# Mutating a minibinder against YciL

The starting design was a 66-residue minibinder that rested an N-terminal loop and two helices against the YciL protein from Parvibaculaceae. Every structure and outcome described here came from a prediction model, and no binding was measured.

Target sequence: MTQTNRLWIVLGTDYPDNLEKRMAARAAHFAYWESQKDADGKAIMQMGGPVTDEAGERMIGSMFLLRLPTLAQAQALLAEDPYVTQGVFETYEIRPWKWLVGTPETI

Starting binder: NNPSKNFKVPKYSTKKEKEELIEVLAKLYEAAKEKVIKTGDPEALEKMIRRAAHLEVAYKDYLKSQ

A model of the two together, with the target as the first chain:
């Protein structure tokens, strides 16, 4: 039975002073999510980017959006993210989310 | 090298969601195990070990919540 896709917002928080580890894992992180497609070949990752400090100068985490039917699937896929397996994120949270306003118009 | 170090079951998980996580992880574990048996791929072995550790965490969390 095919389940209806939902959206799951992910908020990952890096270990302190973790930029070198984050940059070392970044290419694998992008490749991992690019390879994650649903049964129709559509991307699971919908949007994402680094969370910064107040000044906008240091990357201290990530926020991104996954399109999947269940929390269990979101958790299982996130657990294999290089940012998790290589210890970039110290903690992360997954929440169901609804996209009510706006999509990015430009790069 | 703790394969379950950052793996956590979401705090707001219902009993059904915890059961679903165990089911999903079990399928991922079996898929990695099958690939190890067929190919001996070291990367598949690493995934198998990690997924087994995640499954143990998820199962213990489920039992604790009963």
């Amino acid at each position: 039975m095919t389940q209806t896709n939902r959206l799951w917002i992910v908020l990952g928080t890096d270990y302190p002073d973790n930029l070198e580890k984050r940059m070392a894992a970044r290419a694998a992180h992008f490749a991992y999510w690019e390879s994650q497609k649903d049964a129709d070949g559509k991307a699971i990752m919908q949007m994402g980017g680094p969370v910064t400090d107040e000044a906008g100068e240091r990357m201290i985490g990530s926020m991104f959006l996954l399109r999947l039917p269940t929390l269990a699937q979101a958790q299982a896929l996130l657990a294999e993210d290089p940012y998790v397996t290589q210890g970039v994120f110290e903690t992360y949270e997954i929440r169901p989310w609804k996209w009510l306003v706006g999509t990015p118009e430009t790069i | 090298n703790n394969p379950s170090k950052n793996f956590k079951v979401p705090k707001y998980s219902t009993k059904k969601e915890k059961e679903e996580l165990i089911e999903v992880l079990a399928k991922l574990y079996e898929a990695a195990k099958e690939k190890v048996i067929k190919t001996g791929d070291p990367e598949a072995l690493e995934k198998m070990i990690r997924r087994a550790a995640h499954l143990e965490v998820a199962y213990k969390d489920y039992l604790k919540s009963q």

In the binder's loop, Asn6 hydrogen-bonded to the target's Tyr15 and Phe89 backbone. Binder residues Phe7, Pro10 and Tyr12 covered a patch running from the target's Ala79 and Gln75 past Leu71 to Ile94, Arg95 and Pro96. The first helix set Glu17 and Leu21 against target Leu71, Ala72 and Gln75. From the second, Arg50 and Arg51 formed salt bridges to target Glu80, while His54 lay on target Ala79.

Each step mutated the best design up to that point, called the reference, and was compared with it. All mutations are in the binder.

## Step 1: F7D + V24K

Phe7 lay against the target's Gln75 and Ala79, and Val24 grazed its Ala72 and Ala76. With both replaced by charged residues, the design scored level with the reference and was not kept. Neither new side chain held a lasting contact, and the binder sat differently, so the tie says little about their value in the original pose.

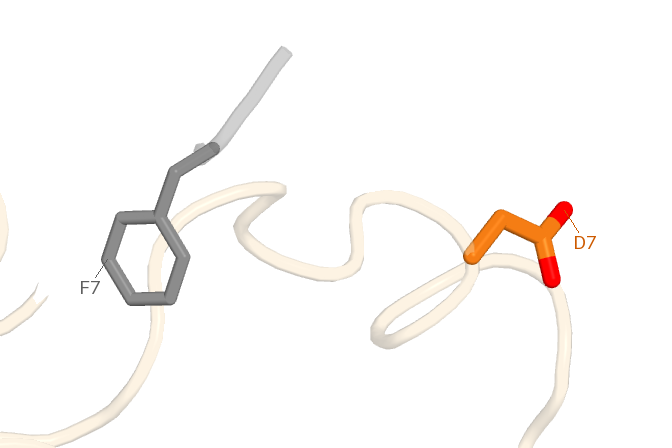
F7D, with the old binder laid onto the new pose and no target residue close enough to draw; close-ups show old side chains in gray, new ones in orange and target residues in blue. Only one of the repeated predictions is pictured each time, with dashes for its possible hydrogen bonds; the text goes by what most predictions agree on, which may be fewer bonds.

## Step 2: R50A

Arg50 formed a salt bridge with target Glu80 and leaned on target Thr85. The predicted effect of alanine was neutral, and the reference stayed. Ala50 made no stable contact, which suggests the bridge was dispensable here, perhaps because the binder's Arg51 could pair with the same glutamate.

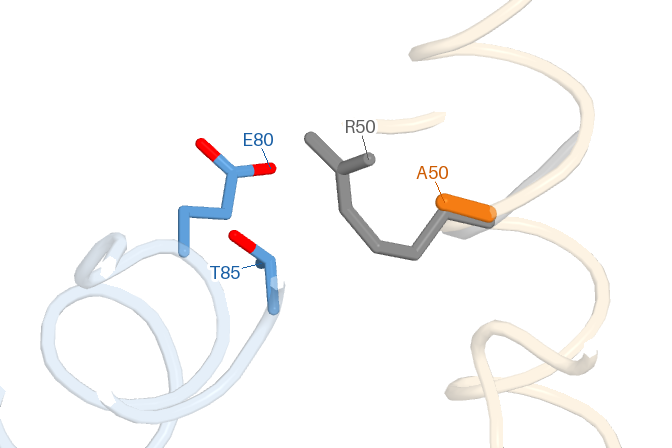
R50A with target Glu80 and Thr85.

## Step 3: E20F + L21F

Glu20 skimmed the target's Thr70 and Ala72, while Leu21 sat on its Ala72 and Gln75. The modelled interaction got weaker, and the pair was dropped. The variant could not be placed reliably on the target. Two aromatic rings may have been too bulky where the helices meet, though neither can be blamed individually.

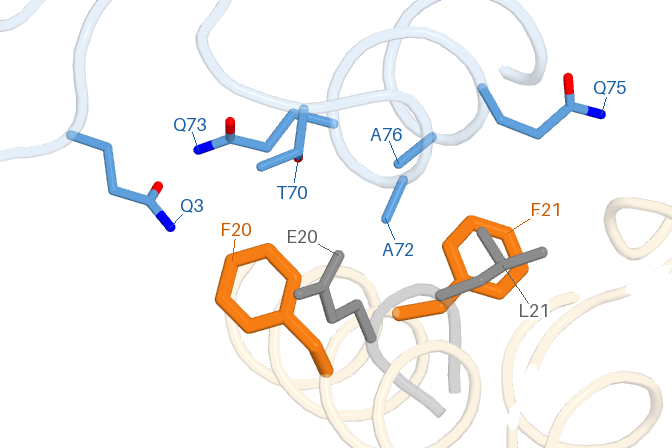
E20F + L21F with target Gln3, Thr70, Ala72, Gln73, Gln75 and Ala76.

## Step 4: E20T

Here Glu20, with its light touch on target Thr70 and Ala72, was changed alone. The variant scored below the reference and was discarded, again without a dependable pose. Glutamate may suit this spot because it favors helices and offers a long polar side chain at the interface rim.

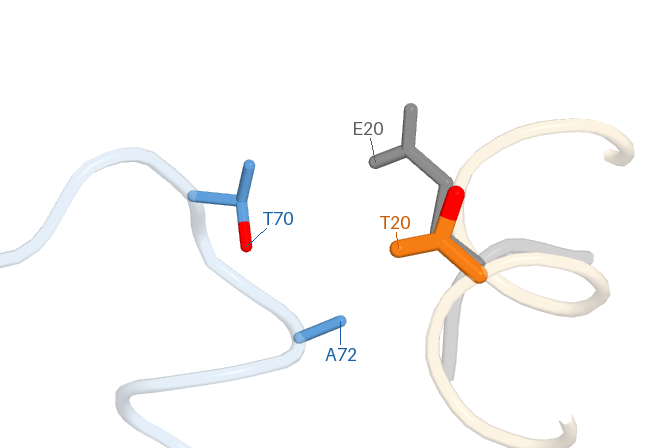
E20T with target Thr70 and Ala72.

## Step 5: K27P

Lys27, in the first helix, had no lasting contact with the target. With proline there, the modelled interface improved greatly, and this became the reference.

Pro27 made no stable contact either, but other positions shifted. The binder's Leu25 reached target Ala76, and its Lys8 traded a backbone hydrogen bond to target Gln75 for contacts with Thr91 and Tyr92. Binder Phe7 also left Gln75. Proline lacks a backbone NH and often bends helices, so it may have reshaped this one to fit better, although the contacts do not establish that.

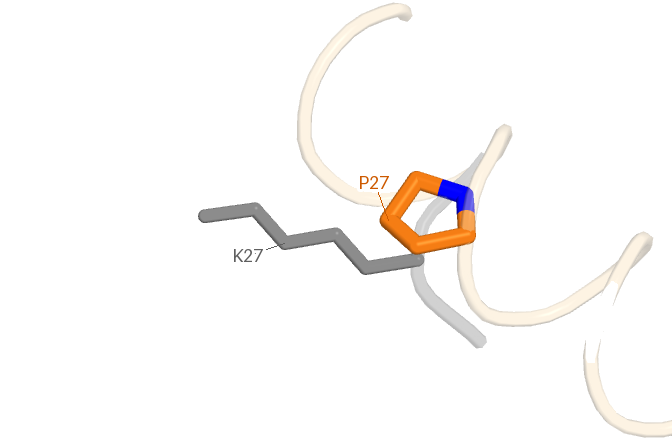
K27P, with no target residue near enough to draw.

## Step 6: S13W

Ser13, in the loop ahead of the first helix, only brushed target Leu71. The predicted effect of tryptophan was strongly negative, so serine stayed. Trp13 covered the target's Leu71, Ala72 and Gln75, but the binder's Lys8 lost Thr91 and Tyr92, and several starting loop contacts returned. The large ring probably won its contacts at the cost of how the loop sat.

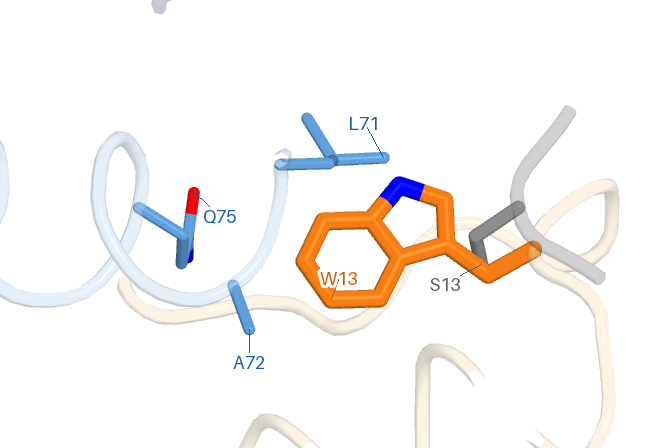
S13W with target Leu71, Ala72 and Gln75.

## Step 7: E17L + L25I

Glu17 rested on target Leu71, and Leu25 on target Ala76. The modelled interface deteriorated sharply, and neither mutation was retained. No trustworthy pose emerged. Losing the charge at 17 or putting a beta-branched residue in the helix at 25 could have mattered, but the pair does not separate them.

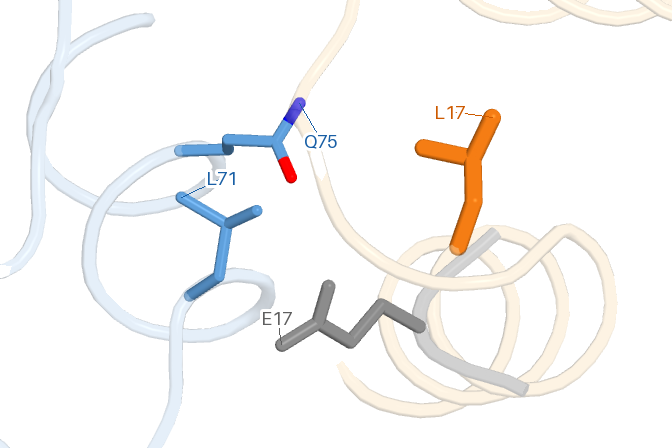
E17L + L25I laid onto the earlier design's pose, showing position 17 with target Leu71 and Gln75.

## Step 8: R50I + R51Y

Both arginines formed salt bridges with target Glu80, and Arg50 also met target Thr85. This variant scored far below the reference and was rejected, with its placement uncertain. Since R50A had been tolerated, the likelier cause was losing Arg51 or both charges together, though the new side chains may also have fitted poorly.

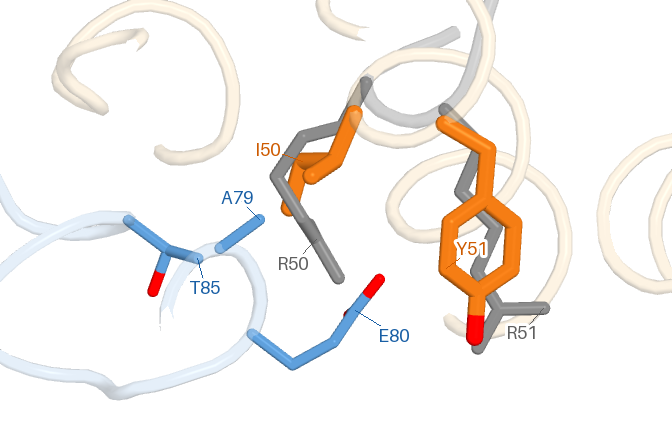
R50I + R51Y laid onto the earlier design's pose, with target Ala79, Glu80 and Thr85.

## Step 9: K5A + Y12W

Lys5 had no persistent target contact, and Tyr12 by now rested only on target Arg95. The modelled interaction got stronger, and both mutations were carried forward.

Trp12 spanned the target's Leu71, Arg95 and Pro96, while Ala5 remained unengaged. Binder Asn6 regained its hydrogen bond to the target's Phe89 backbone, and binder Lys8 let go of Thr91 and Tyr92. A broad indole plausibly suits a surface made of leucine, proline and the aliphatic part of arginine, but neither mutation was tested alone.

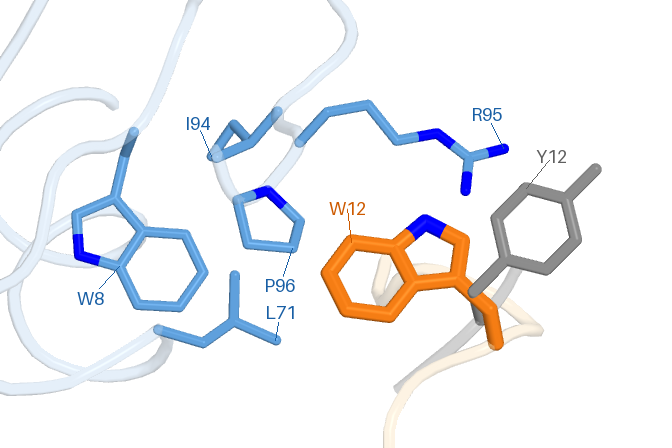
Y12W with target Trp8, Leu71, Ile94, Arg95 and Pro96.

## Step 10: S13A

Ser13 still made only a glancing contact with target Leu71. Alanine had a positive predicted effect and joined the reference.

Ala13 touched Leu71 just as lightly. Elsewhere, binder Pro10 settled on that leucine, Glu17 formed a salt bridge with target Arg6, and Lys47 reached target Glu80. Binder Leu25 left target Ala76, and Arg51 lost its salt bridge to Glu80 while staying against it. Taken with S13W, this suggests that a small nonpolar residue lets the neighbors sit well.

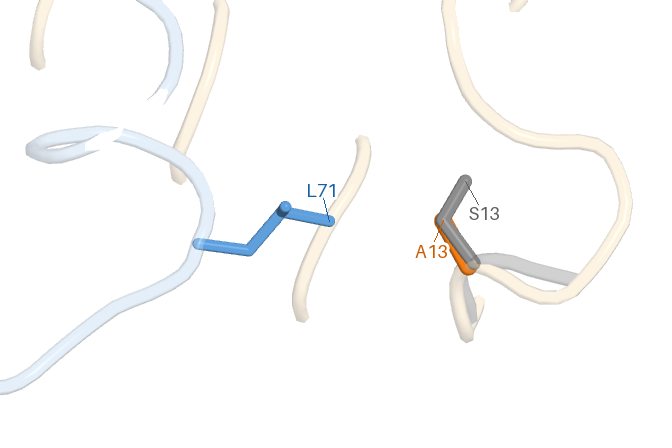
S13A with target Leu71.

## Step 11: F7L + E20V

Phe7 lay on target Ala79, and Glu20 grazed target Thr70 and Ala72. The design scored below the reference and was set aside. Leu7 reached both Gln75 and Ala79, Val20 just brushed Ala72, and the loop rearranged, with binder Pro10 losing target Gln75. Every variant replacing Glu20 had fared worse, which casts suspicion on valine without clearing leucine.

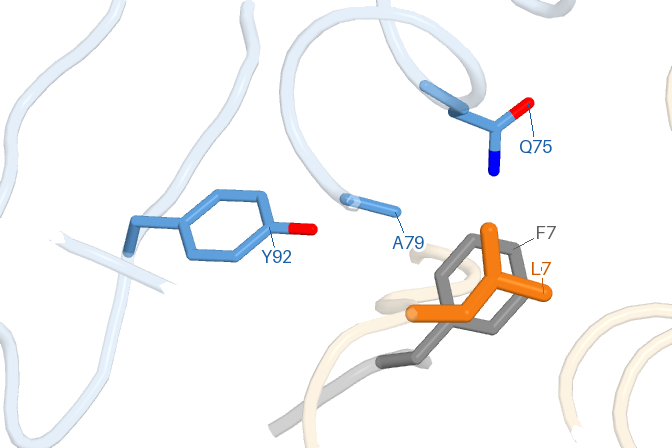
F7L with target Gln75, Ala79 and Tyr92.

## Step 12: R51K

Arg51 hydrogen-bonded to the backbone of target Ala76 and lay against target Glu80. With lysine, the modelled interaction got much weaker, so arginine remained.

Lys51 formed a salt bridge with Glu80 but lacked the backbone bond. The binder's Glu17 also lost target Arg6, and its Lys47 lost Glu80. Charge alone seemed insufficient: arginine's longer, flat guanidinium can probably serve a backbone carbonyl and a neighboring side chain at once.

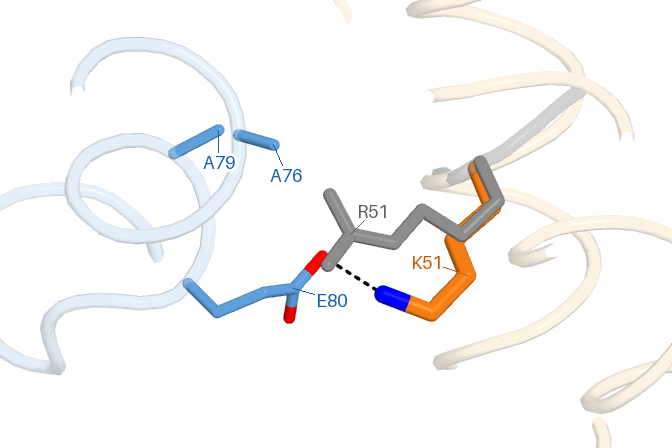
R51K with target Ala76, Ala79 and Glu80.

## Step 13: N6G

Asn6 hydrogen-bonded to the backbone of target Glu90 and rested on target Tyr92. The modelled interface improved with glycine, making this the new reference.

Gly6 only skimmed Tyr92, but binder Ala5 now met target Val84, and Phe7 returned to target Gln75 as Leu21 left it. Glycine's backbone freedom may have let its nonpolar neighbors settle, outweighing the lost hydrogen bond.

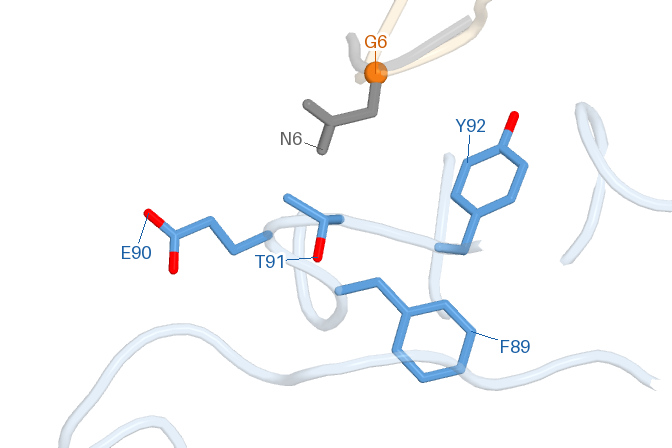
N6G with target Phe89, Glu90, Thr91 and Tyr92.

## Step 14: R51K

In the Gly6 background, Arg51 still held the target's Ala76 backbone and touched Glu80. Lysine scored far below the reference and was not adopted. It contacted Glu80 and formed a salt bridge, but the backbone bond and the same Glu17 and Lys47 contacts disappeared, along with binder Ala5's contact with target Val84. The repeat supported a specific role for arginine's geometry.

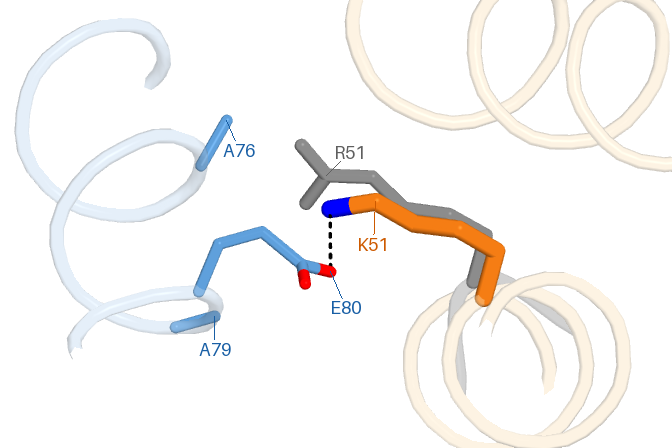
R51K with target Ala76, Ala79 and Glu80.

## Step 15: K47R

Lys47 lay against target Glu80. Arginine's predicted effect was negative, and lysine stayed. Arg47 made a salt bridge with Glu80, but binder His54 lost target Ala79. Another guanidinium at this glutamate may have nudged the second helix out of position.

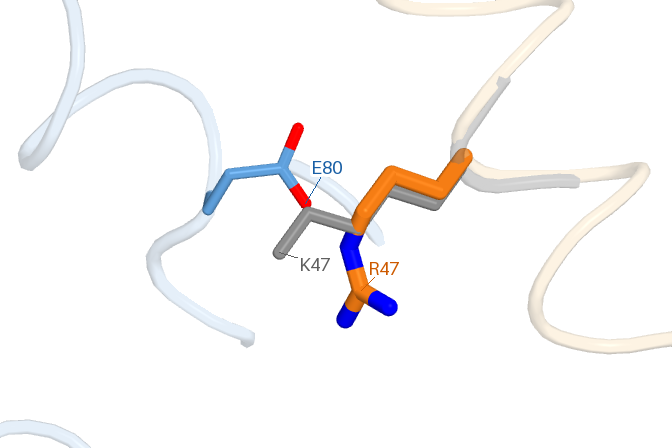
K47R with target Glu80.

## Step 16: K16S

Lys16, in the first helix, had no sustained contact with the target. With serine, the modelled interface deteriorated badly, and the mutation was dropped.

Ser16 was likewise unengaged. Binder Glu20 gained a hydrogen bond to target Thr70 and contacts with Thr70 and Ala72, but Lys47 and Arg51 lost Glu80, and Arg51 lost the Ala76 backbone. Lys16 may steady its helix by pairing with Glu20 one turn away, though the contacts leave the distant losses unexplained.

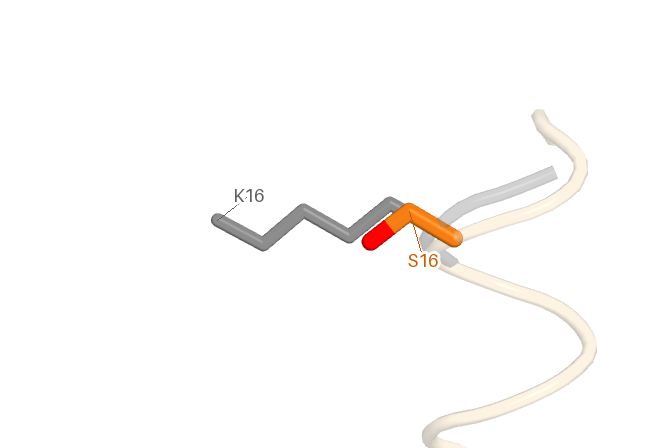
K16S, with no target residue near enough to draw.

## The resulting design

The best design was the reference from step 13, carrying K5A + N6G + Y12W + S13A + K27P. It scored far above the start, and its interface was predicted with confidence.

Final binder: NNPSAGFKVPKWATKKEKEELIEVLAPLYEAAKEKVIKTGDPEALEKMIRRAAHLEVAYKDYLKSQ

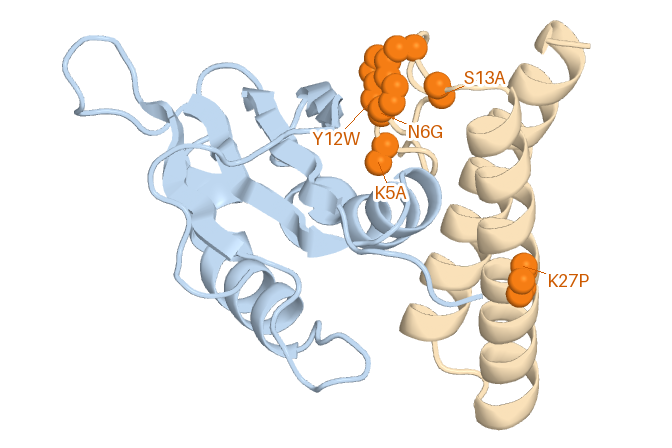
The whole final complex, with the target in pale blue, the binder in pale orange and side chains that differ from the start as orange spheres.

## What this target wants from a binder

The predictions favored nonpolar cover along the target's helical face and neighboring strand. The binder's Trp12 covered Leu71, Arg95 and Pro96, its Pro10 met Leu71 and Gln75, and its Phe7 met Gln75 and Ala79. Binder Leu21 and Val24 rested on target Ala72, and His54 on Ala79. Small residues were favored at binder positions 6 and 13, and proline at 27, apparently for the shape they allowed.

Among charged binder residues, the clearest preference was arginine at 51, reaching the target's Ala76 backbone and Glu80. Lysine was favored over arginine at 47, while Arg50 was dispensable in the starting design. Glu17 paired with target Arg6, though it was never mutated alone.

The predictions argued against bulk at binder position 13, replacing Glu20, swapping Lys16 for serine, and removing both arginines facing target Glu80. An added salt bridge or larger contact patch was not enough when the rest of the modelled interface shifted.